Designing an antibody Fv against phenylacetic acid degradation protein B

The target was phenylacetic acid degradation protein B from Anaerolineae, or possibly one domain of it.

Target sequence: MAIQYDVFARKAHPEFLEQIGSVEVAEAADVRQAMLAAFGPEQAWLEMLAVPRQAVITVFSEQQEMAQ

Starting antibody Fv: VH: QVQLVQSGAEVKKPGSSVKVSCKASGYDSDKLFIHWVRQAPGQGLEWMGWIFAKKDNTQYNEKFKGRVTITADKSTSTAYMELSSLRSEDTAVYYCARFEYLKDYWGQGTTVTVSS VL: DIQMTQSPSSLSASVGDRVTITCKASQNIDSSLAWYQQKPGKAPKSLISSASTLQSGVPSRFSGSGSGTDFTLTISSLQPEDFATYFCQQYGYSPRTFGQGTKVEIK

Here is the predicted structure of the unmutated complex.
């Protein structure tokens, strides 16, 4: 069963981590290879994190316009 | 249903420039991350670079040093690849793509022909 | 840049045949290798990532193996829809590079 990971990255120290997309993997052990395949090389980035989507708890969020 | 739709075929003279568009739909434009890849007739594929549109972050294949510029317009969810100082060997089909590891999405391709 | 060399450049096969395509990297890329299928006039279709991990919706007759520098794509029983050109790609190092392709033709 495929697992969605949301991927966050930044290119340089003055930047904040931004969600740059997601990857779909069969298991957590594949995440590094998936991030390289989708967004590599690692040298293009200062920092990159992947978070399993189902582990995210939204504590609160601001109201927003209808998403496209 | 992620979809990438590219601009139409182009015929160009050597020394000119071409700009190919790739409109993305079916996902959040704040996460527009697009690779560009080309394929010369009868040849393999060649990676040109990528863009993350929100921060205007790019990475380029050094082979195209100074000739390729990848940009994006977040308001239209469209990425662009511009190749300048065209040569006959730049004749190719140009693809935009999004990679998500177990699923990949490709545009339909844009044929660029460079001839005198 | 890392050179990716495929063998053979082309092959002829019959439906039901076992087909093996190899790909050799000019230096160690661990398992950062993908395989693609491409039919004339169409964009490439991803088959395998990480040398051996099958993409969603790809039939199990496709398999990949290898690590380091030597990699293999196998089609265990060739089907009519499998006549196409196949490419390997390394994505471990920038720039990403592709093999020259292997054309699988009907015998």
């Amino acid at each position: 069963m495929a697992i969605q990971y949301d991927v966050f990255a930044r290119k340089a120290h003055p930047e904040f981590l931004e969600q740059i997309g997601s990857v779909e993997v069969a298991e957590a052990a594949d995440v590094r290879q998936a991030m390289l395949a989708a967004f590599g090389p690692e040298q293009a980035w200062l920092e990159m994190l992947a978070v399993p989507r189902q582990a995210v708890i939204t504590v609160f969020s601001e109201q927003q316009e209808m998403a496209q | 249903q992620v979809q990438l739709v590219q601009s139409g075929a182009e015929v160009k003279k050597p020394g000119s420039s071409v700009k190919v568009s790739c409109k993305a739909s079916g996902y959040d434009s704040d996460k527009l991350f697009i690779h560009w890849v080309r394929q010369a007739p009868g040849q393999g594929l060649e990676w040109m670079g990528w863009i993350f549109a929100k921060k205007d972050n790019t990475q380029y294949n050094e082979k195209f040093k100074g000739r390729v510029t990848i940009t994006a317009d977040k308001s239209t969810s469209t990425a662009y690849m511009e190749l300048s100082s065209l040569r006959s060997e730049d004749t190719a089909v140009y693809y935009c793509a999004r990679f998500e590891y177990l699923k990949d999405y490709w545009g339909q391709g844009t044929t660029v022909t460079v001839s005198s | 840049d890392i050179q990716m060399t495929q063998s053979p450049s082309s092959l002829s096969a019959s439906v039901g045949d076992r087909v093996t395509i190899t790909c050799k990297a000019s230096q160690n890329i661990d398992s950062s290798l993908a395989w693609y299928q491409q039919k004339p006039g169409k964009a490439p279709k991803s088959l395998i990532s990480s040398a051996s991990t099958l993409q969603s919706g790809v039939p199990s007759r496709f398999s990949g193996s290898g690590s380091g520098t030597d990699f293999t794509l196998t089609i265990s029983s060739l089907q009519p829809e499998d006549f196409a050109t196949y490419f390997c790609q390394q994505y471990g190092y920038s720039p990403r590079t592709f093999g020259q392709g292997t054309k699988v033709e009907i015998k």

The site combined a strand running from Glu18 to Val25, a helix bearing Gln33 through Phe39, and the stretch beyond it out to Trp45. The heavy chain reached all three, while the light chain sat mainly against the helix. Residues are numbered sequentially along each chain, without an antibody numbering scheme. Every structure, and every verdict on binding, came from computation rather than measurement.

1. Light-chain S31R with Y91R appeared highly detrimental to predicted binding. Ser31 had only grazed the target's Gln33, but Tyr91 had hydrogen-bonded to it and lain against Leu36 and Ala37. The variant could not be placed reliably on the target. A charged arginine plausibly suited that nonpolar patch poorly, although either swap could have been responsible.

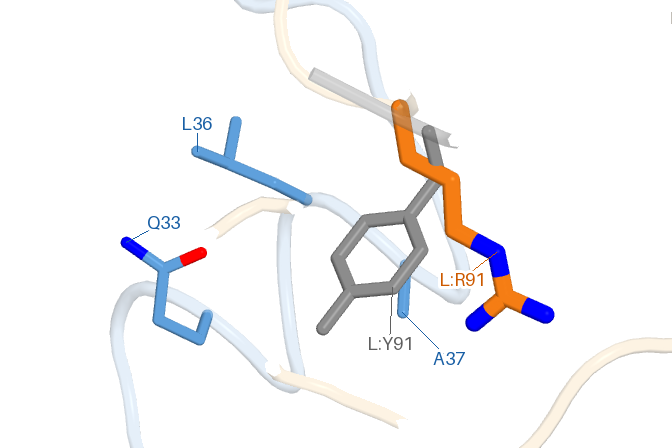
Light-chain Y91R beside target Gln33, Leu36 and Ala37, with the old side chain gray, the new one orange and target residues blue. Throughout, dashed lines are the polar contacts of just the one model drawn; the text goes by what most predictions agree on, which may be fewer bonds.

2. The takeaway for heavy-chain N57D was that predicted binding deteriorated. Asn57 had rested against the target's Lys11, and with aspartate the binding pose became uncertain. An acid beside a lysine might have seemed attractive, and the contacts did not explain the loss.

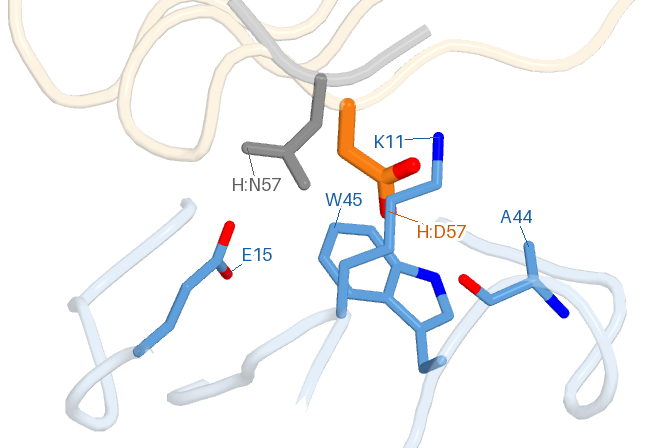
Heavy-chain N57D laid onto the earlier design's pose, near target Lys11, Glu15, Ala44 and Trp45.

3. Light-chain S32A with R96Y was expected to lower affinity sharply. Ser32 had hydrogen-bonded to the target's Gln33, and Arg96 to the backbone of Leu36 and Ala37. No dependable model of the complex emerged. Carbonyls exposed near the end of a helix welcome a positive hydrogen-bond donor, so losing arginine may have mattered, but the serine hydroxyl went too.

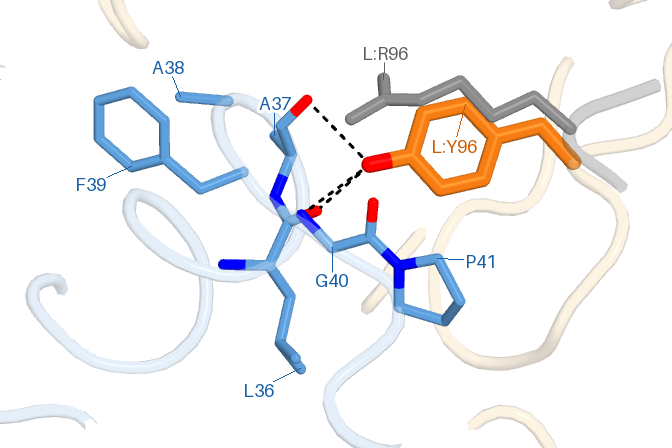
Light-chain R96Y beside the target segment from Leu36 to Pro41.

4. Heavy-chain F33Y appeared severely detrimental to modelled binding. Phe33 had nestled against the target's Ile20, Phe39 and Trp45, whereas the tyrosine variant had no trustworthy pose. Only a hydroxyl had been added, suggesting that this hydrophobic pocket lacked either room or a hydrogen-bond partner for it.

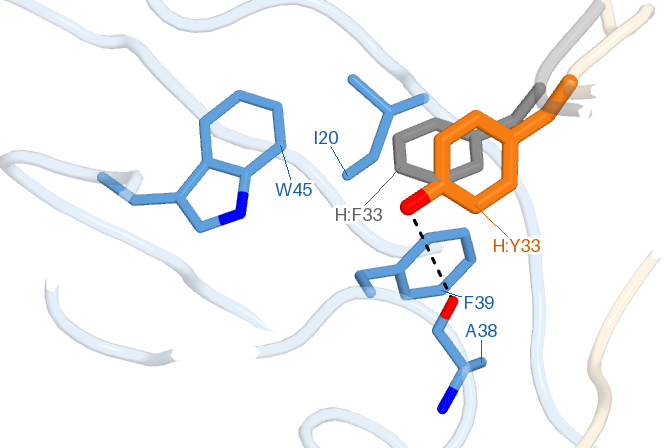
Heavy-chain F33Y among target Ile20, Ala38, Phe39 and Trp45.

5. For light-chain S50G, the takeaway was that predicted binding improved. Ser50 had pressed against the target's Gln33, which glycine scarcely reached. With no new contact to explain the gain, relief of crowding was one possible reading. The swap was carried forward into the best design so far.

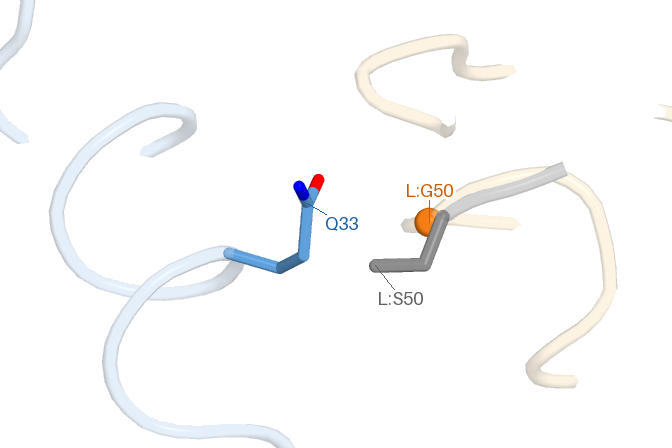
Light-chain S50G next to target Gln33.

6. Heavy-chain E100D with Y101F was expected to lower affinity relative to the best design so far. Glu100 had formed a backbone-to-backbone hydrogen bond with the target's Glu24, but aspartate merely brushed Ser22. Phenylalanine kept the tyrosine's contacts with target Gln33 and Ala34, trading Val25 and Ala37 for Asp30. Heavy-chain Leu102 also lost its backbone bond to Glu24, and Phe99 and Lys103 lost packing. The loop had apparently slipped along the strand edge, and new contacts from heavy-chain Lys31 did not compensate.

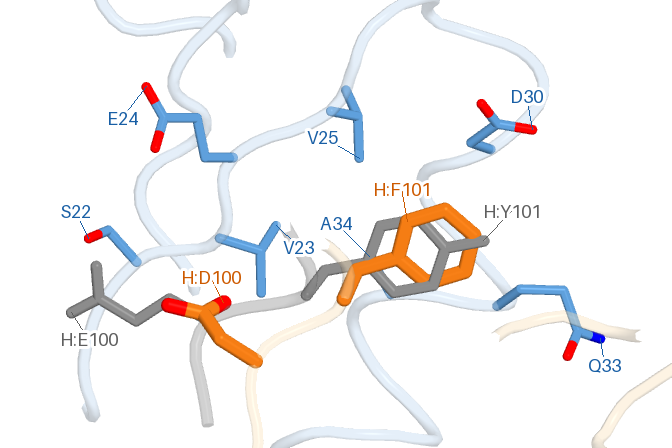
Heavy-chain E100D and Y101F with target Ser22 to Val25, Asp30, Gln33 and Ala34.

7. Heavy-chain K103A with light-chain R96F appeared strongly detrimental to predicted binding. Lys103 had lain against the target's Glu24, and Arg96 had bonded to the helix backbone. The resulting pose was unreliable. Removing two positive charges from an acidic target was a plausible cause, though their effects could not be separated.

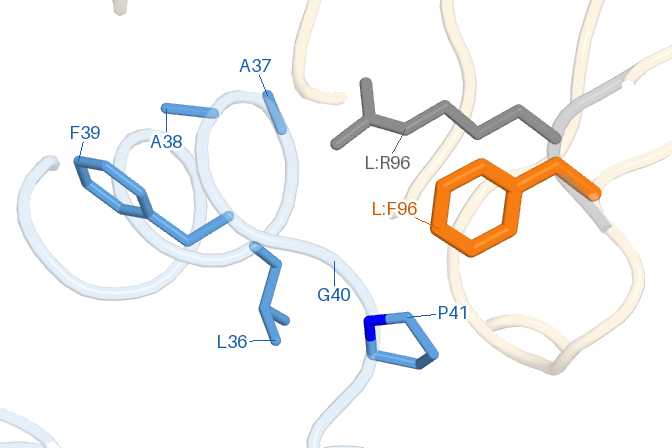
Light-chain R96F facing target Leu36 through Pro41.

8. With heavy-chain F52L and light-chain Y91H, predicted binding deteriorated greatly. Phe52 had covered the target's Glu18 and Ile20, while Tyr91 had met Gln33, Leu36 and Ala37. The model settled on no convincing arrangement. Both replacements were smaller, so lost packing on either side of the site may have contributed.

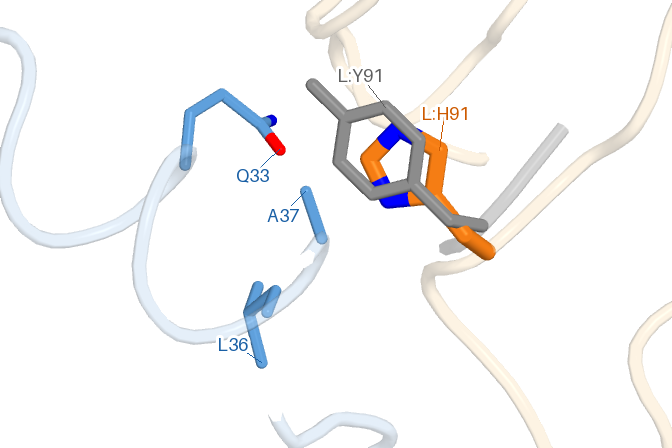
Light-chain Y91H near target Gln33, Leu36 and Ala37.

9. Heavy-chain F52L with N57D was expected to reduce affinity substantially. Leucine kept the target's Ile20 but no longer reached Glu18, and aspartate still touched Lys11. Nearby, heavy-chain Phe33 lost Ile20 and Trp45, and Trp50 lost Ala44. Heavy-chain Lys54 gained a hydrogen bond to the Gln19 backbone and Lys55 a salt bridge to Glu15, but these polar gains apparently could not repay the disturbed aromatic packing.

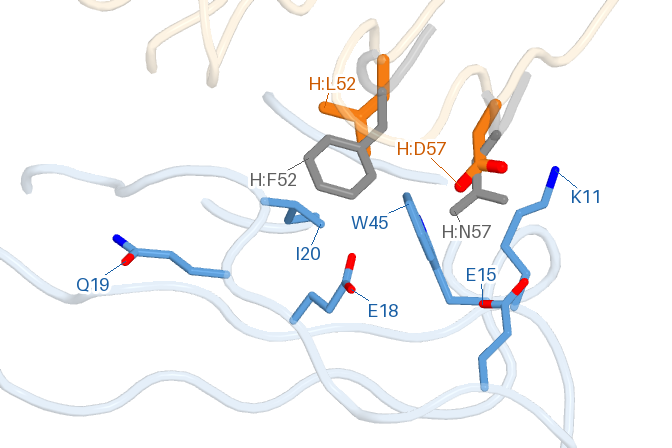
Heavy-chain F52L and N57D with target Lys11, Glu15, Glu18, Ile20 and Trp45.

10. Heavy-chain K31P with E100M appeared beneficial to predicted binding. Proline retained the lysine's contact with target Gln19 and added Ile20. Methionine preserved the backbone bond to Glu24 and also leaned on Ser22. Heavy-chain Asp30 gained a hydrogen bond to Ser22 and a salt bridge to Arg53, at the price of approaching the like-charged Asp6, while heavy-chain Phe99 eased off Ala38. Proline may have stiffened its loop, and methionine removed a negative charge near Glu24, but neither could be credited alone. Both were carried forward.

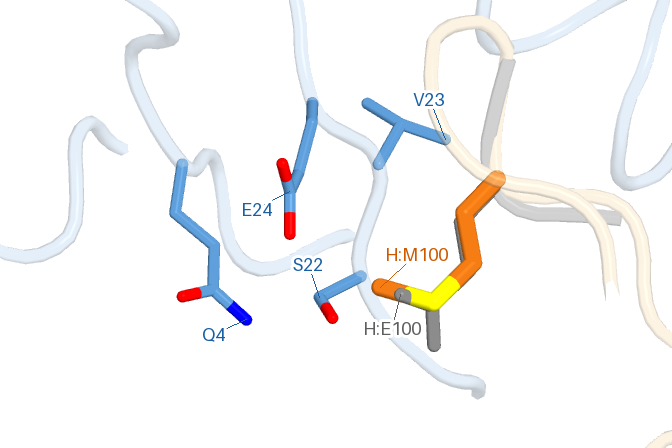
Heavy-chain E100M alongside target Gln4, Ser22, Val23 and Glu24.

11. The takeaway for heavy-chain D30Y with light-chain T53I was a steep fall in predicted binding. Heavy-chain Asp30 had engaged the target's Gly21, Ser22 and Arg53, whereas light-chain Thr53 had hardly touched the target's own Asp30. The variant's position could not be established. Tyrosine could form no salt bridge, making D30Y the likelier cause.

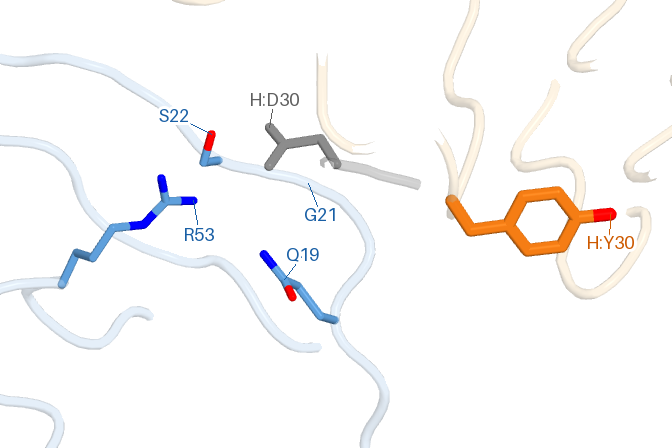
Heavy-chain D30Y overlaid on the earlier design's pose, with target Gln19, Gly21, Ser22 and Arg53.

12. Heavy-chain F99N with L102V was expected to lower affinity drastically. Phe99 had only skimmed the target's Ala37 and Ala38, but Leu102 had lain along Glu24, Val25 and Ala26, bonding to the Glu24 backbone. No credible pose remained. A shorter, beta-branched valine or the loss of the ring could have unsettled the loop.

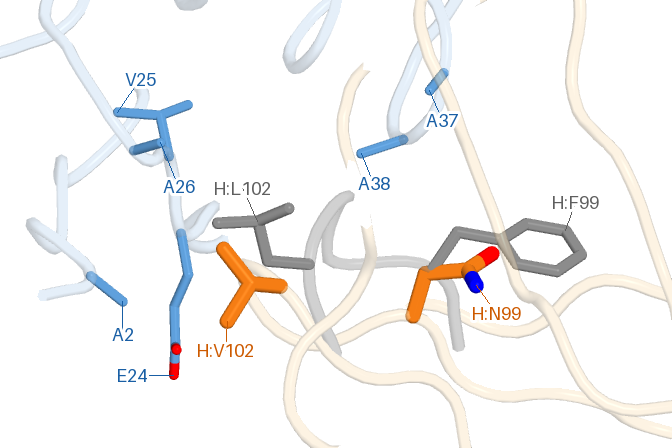
Heavy-chain F99N and L102V placed on the earlier design's pose, near target Glu24 to Ala26, Ala37 and Ala38.

13. Heavy-chain D30Y with light-chain Y91D appeared very damaging to predicted binding. The swaps removed the acid paired with target Arg53 and put a charge where a ring had covered Leu36 and Ala37. The complex could not be modelled with confidence. Both positions had figured in earlier losses, and either swap might have sufficed.

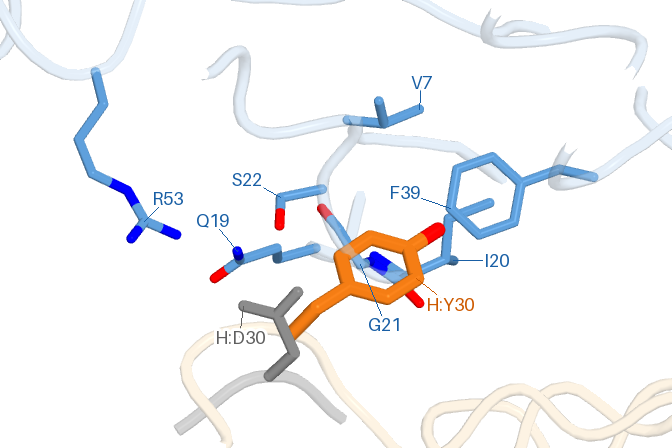
Heavy-chain D30Y superimposed on the earlier design's pose, near target Gln19 to Ser22, Phe39 and Arg53.

14. For heavy-chain F99Y, predicted binding held steady. Tyrosine sat more firmly on the target's Ala38 than phenylalanine had, while heavy-chain Tyr101 lost contact with target Asp30. Unlike the pocket around heavy-chain Phe33, this spot seemed to tolerate a hydroxyl. The swap brought no clear gain and was not kept.

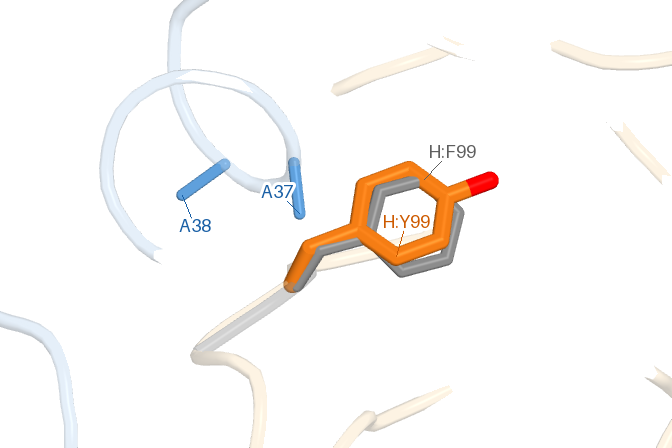
Heavy-chain F99Y beside target Ala37 and Ala38.

15. Heavy-chain K54N with M100R was expected to weaken affinity severely. Lys54 had formed a salt bridge with the target's Glu18, and Met100 had touched Ser22 while bonding to the Glu24 backbone. The binding mode became indeterminate. Asparagine could not supply the ion pair, and arginine may have fitted the strand edge poorly, but the blame could not be divided.

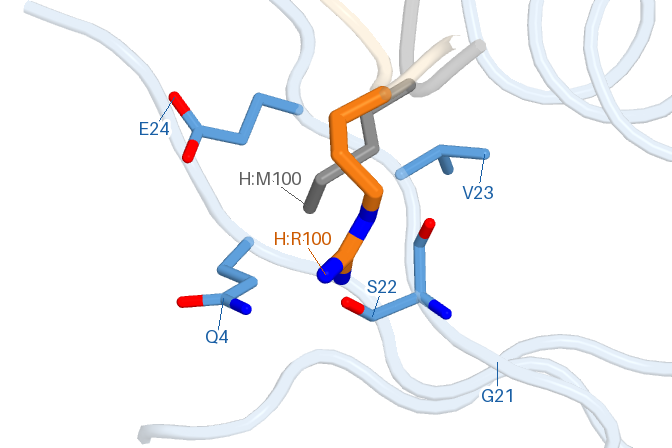
Heavy-chain M100R set onto the earlier design's pose, with target Gln4 and Gly21 to Glu24.

16. Light-chain Y91W with G92L appeared beneficial to modelled binding. Tryptophan gave up the tyrosine's hydrogen bond to target Gln33 but spread across Gln33, Leu36 and Ala37. Neither glycine nor leucine at position 92 made a lasting contact. Heavy-chain Tyr101 now hydrogen-bonded to Gln33 and shifted from target Asp30 to Ala37, and Phe99 returned to Ala38. Light-chain Ser32 lost its bond to Gln33, and Arg96 its bond to Leu36. The broader ring probably suited the helix face, though leucine may have helped by shaping the loop. Both swaps were kept.

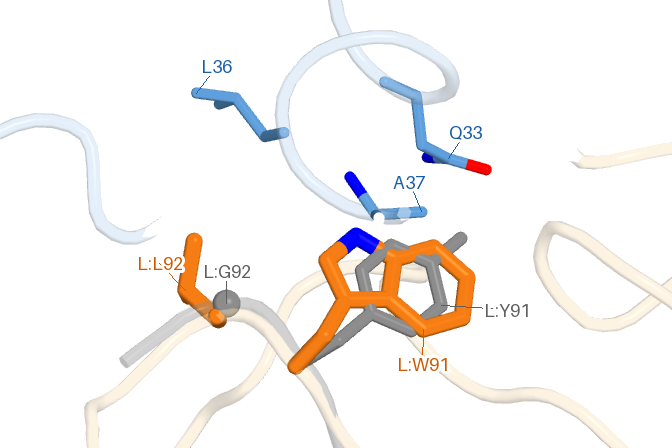
Light-chain Y91W and G92L with target Gln33, Leu36 and Ala37.

The best design overall carried heavy-chain K31P and E100M with light-chain S50G, Y91W and G92L. It was predicted to bind far better than the starting design, with a confidently modelled interface.

Final sequence: VH: QVQLVQSGAEVKKPGSSVKVSCKASGYDSDPLFIHWVRQAPGQGLEWMGWIFAKKDNTQYNEKFKGRVTITADKSTSTAYMELSSLRSEDTAVYYCARFMYLKDYWGQGTTVTVSS VL: DIQMTQSPSSLSASVGDRVTITCKASQNIDSSLAWYQQKPGKAPKSLISGASTLQSGVPSRFSGSGSGTDFTLTISSLQPEDFATYFCQQWLYSPRTFGQGTKVEIK

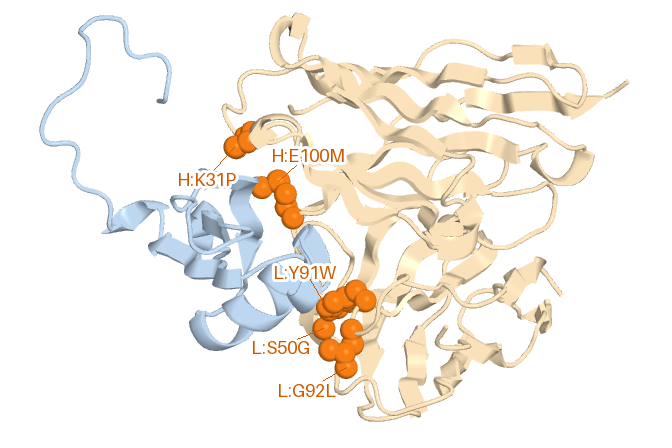
The whole final complex, with the target pale blue, the binder pale orange and side chains that differ from the start as orange spheres.

What did this target want from a binder? The predictions favored aromatic packing at the center. Heavy-chain Phe33 met target Ile20, Phe39 and Trp45, flanked by heavy-chain Trp50 and Phe52. The helix face preferred large rings at light-chain 91 and heavy-chain 101, with glycine at light-chain 50. Heavy-chain 99 accepted phenylalanine or tyrosine.

Along the strand, the favored design held target Glu24 through the backbones of heavy-chain Met100 and Leu102, and laid heavy-chain Pro31 on Gln19 and Ile20. Its charges were complementary: heavy-chain Asp30 faced Arg53, Lys54 faced Glu18, and Lys103 faced Glu24. Light-chain Arg96 and heavy-chain His35 bonded to the backbone near the helix end.

The clearest swaps to avoid were heavy-chain F33Y and N57D, each predicted to be harmful alone. The predictions also disfavored variants that shrank heavy-chain Phe52 or Leu102, put a charged or smaller residue at light-chain 91, or removed those complementary charges or light-chain Arg96, though this evidence came only from paired swaps.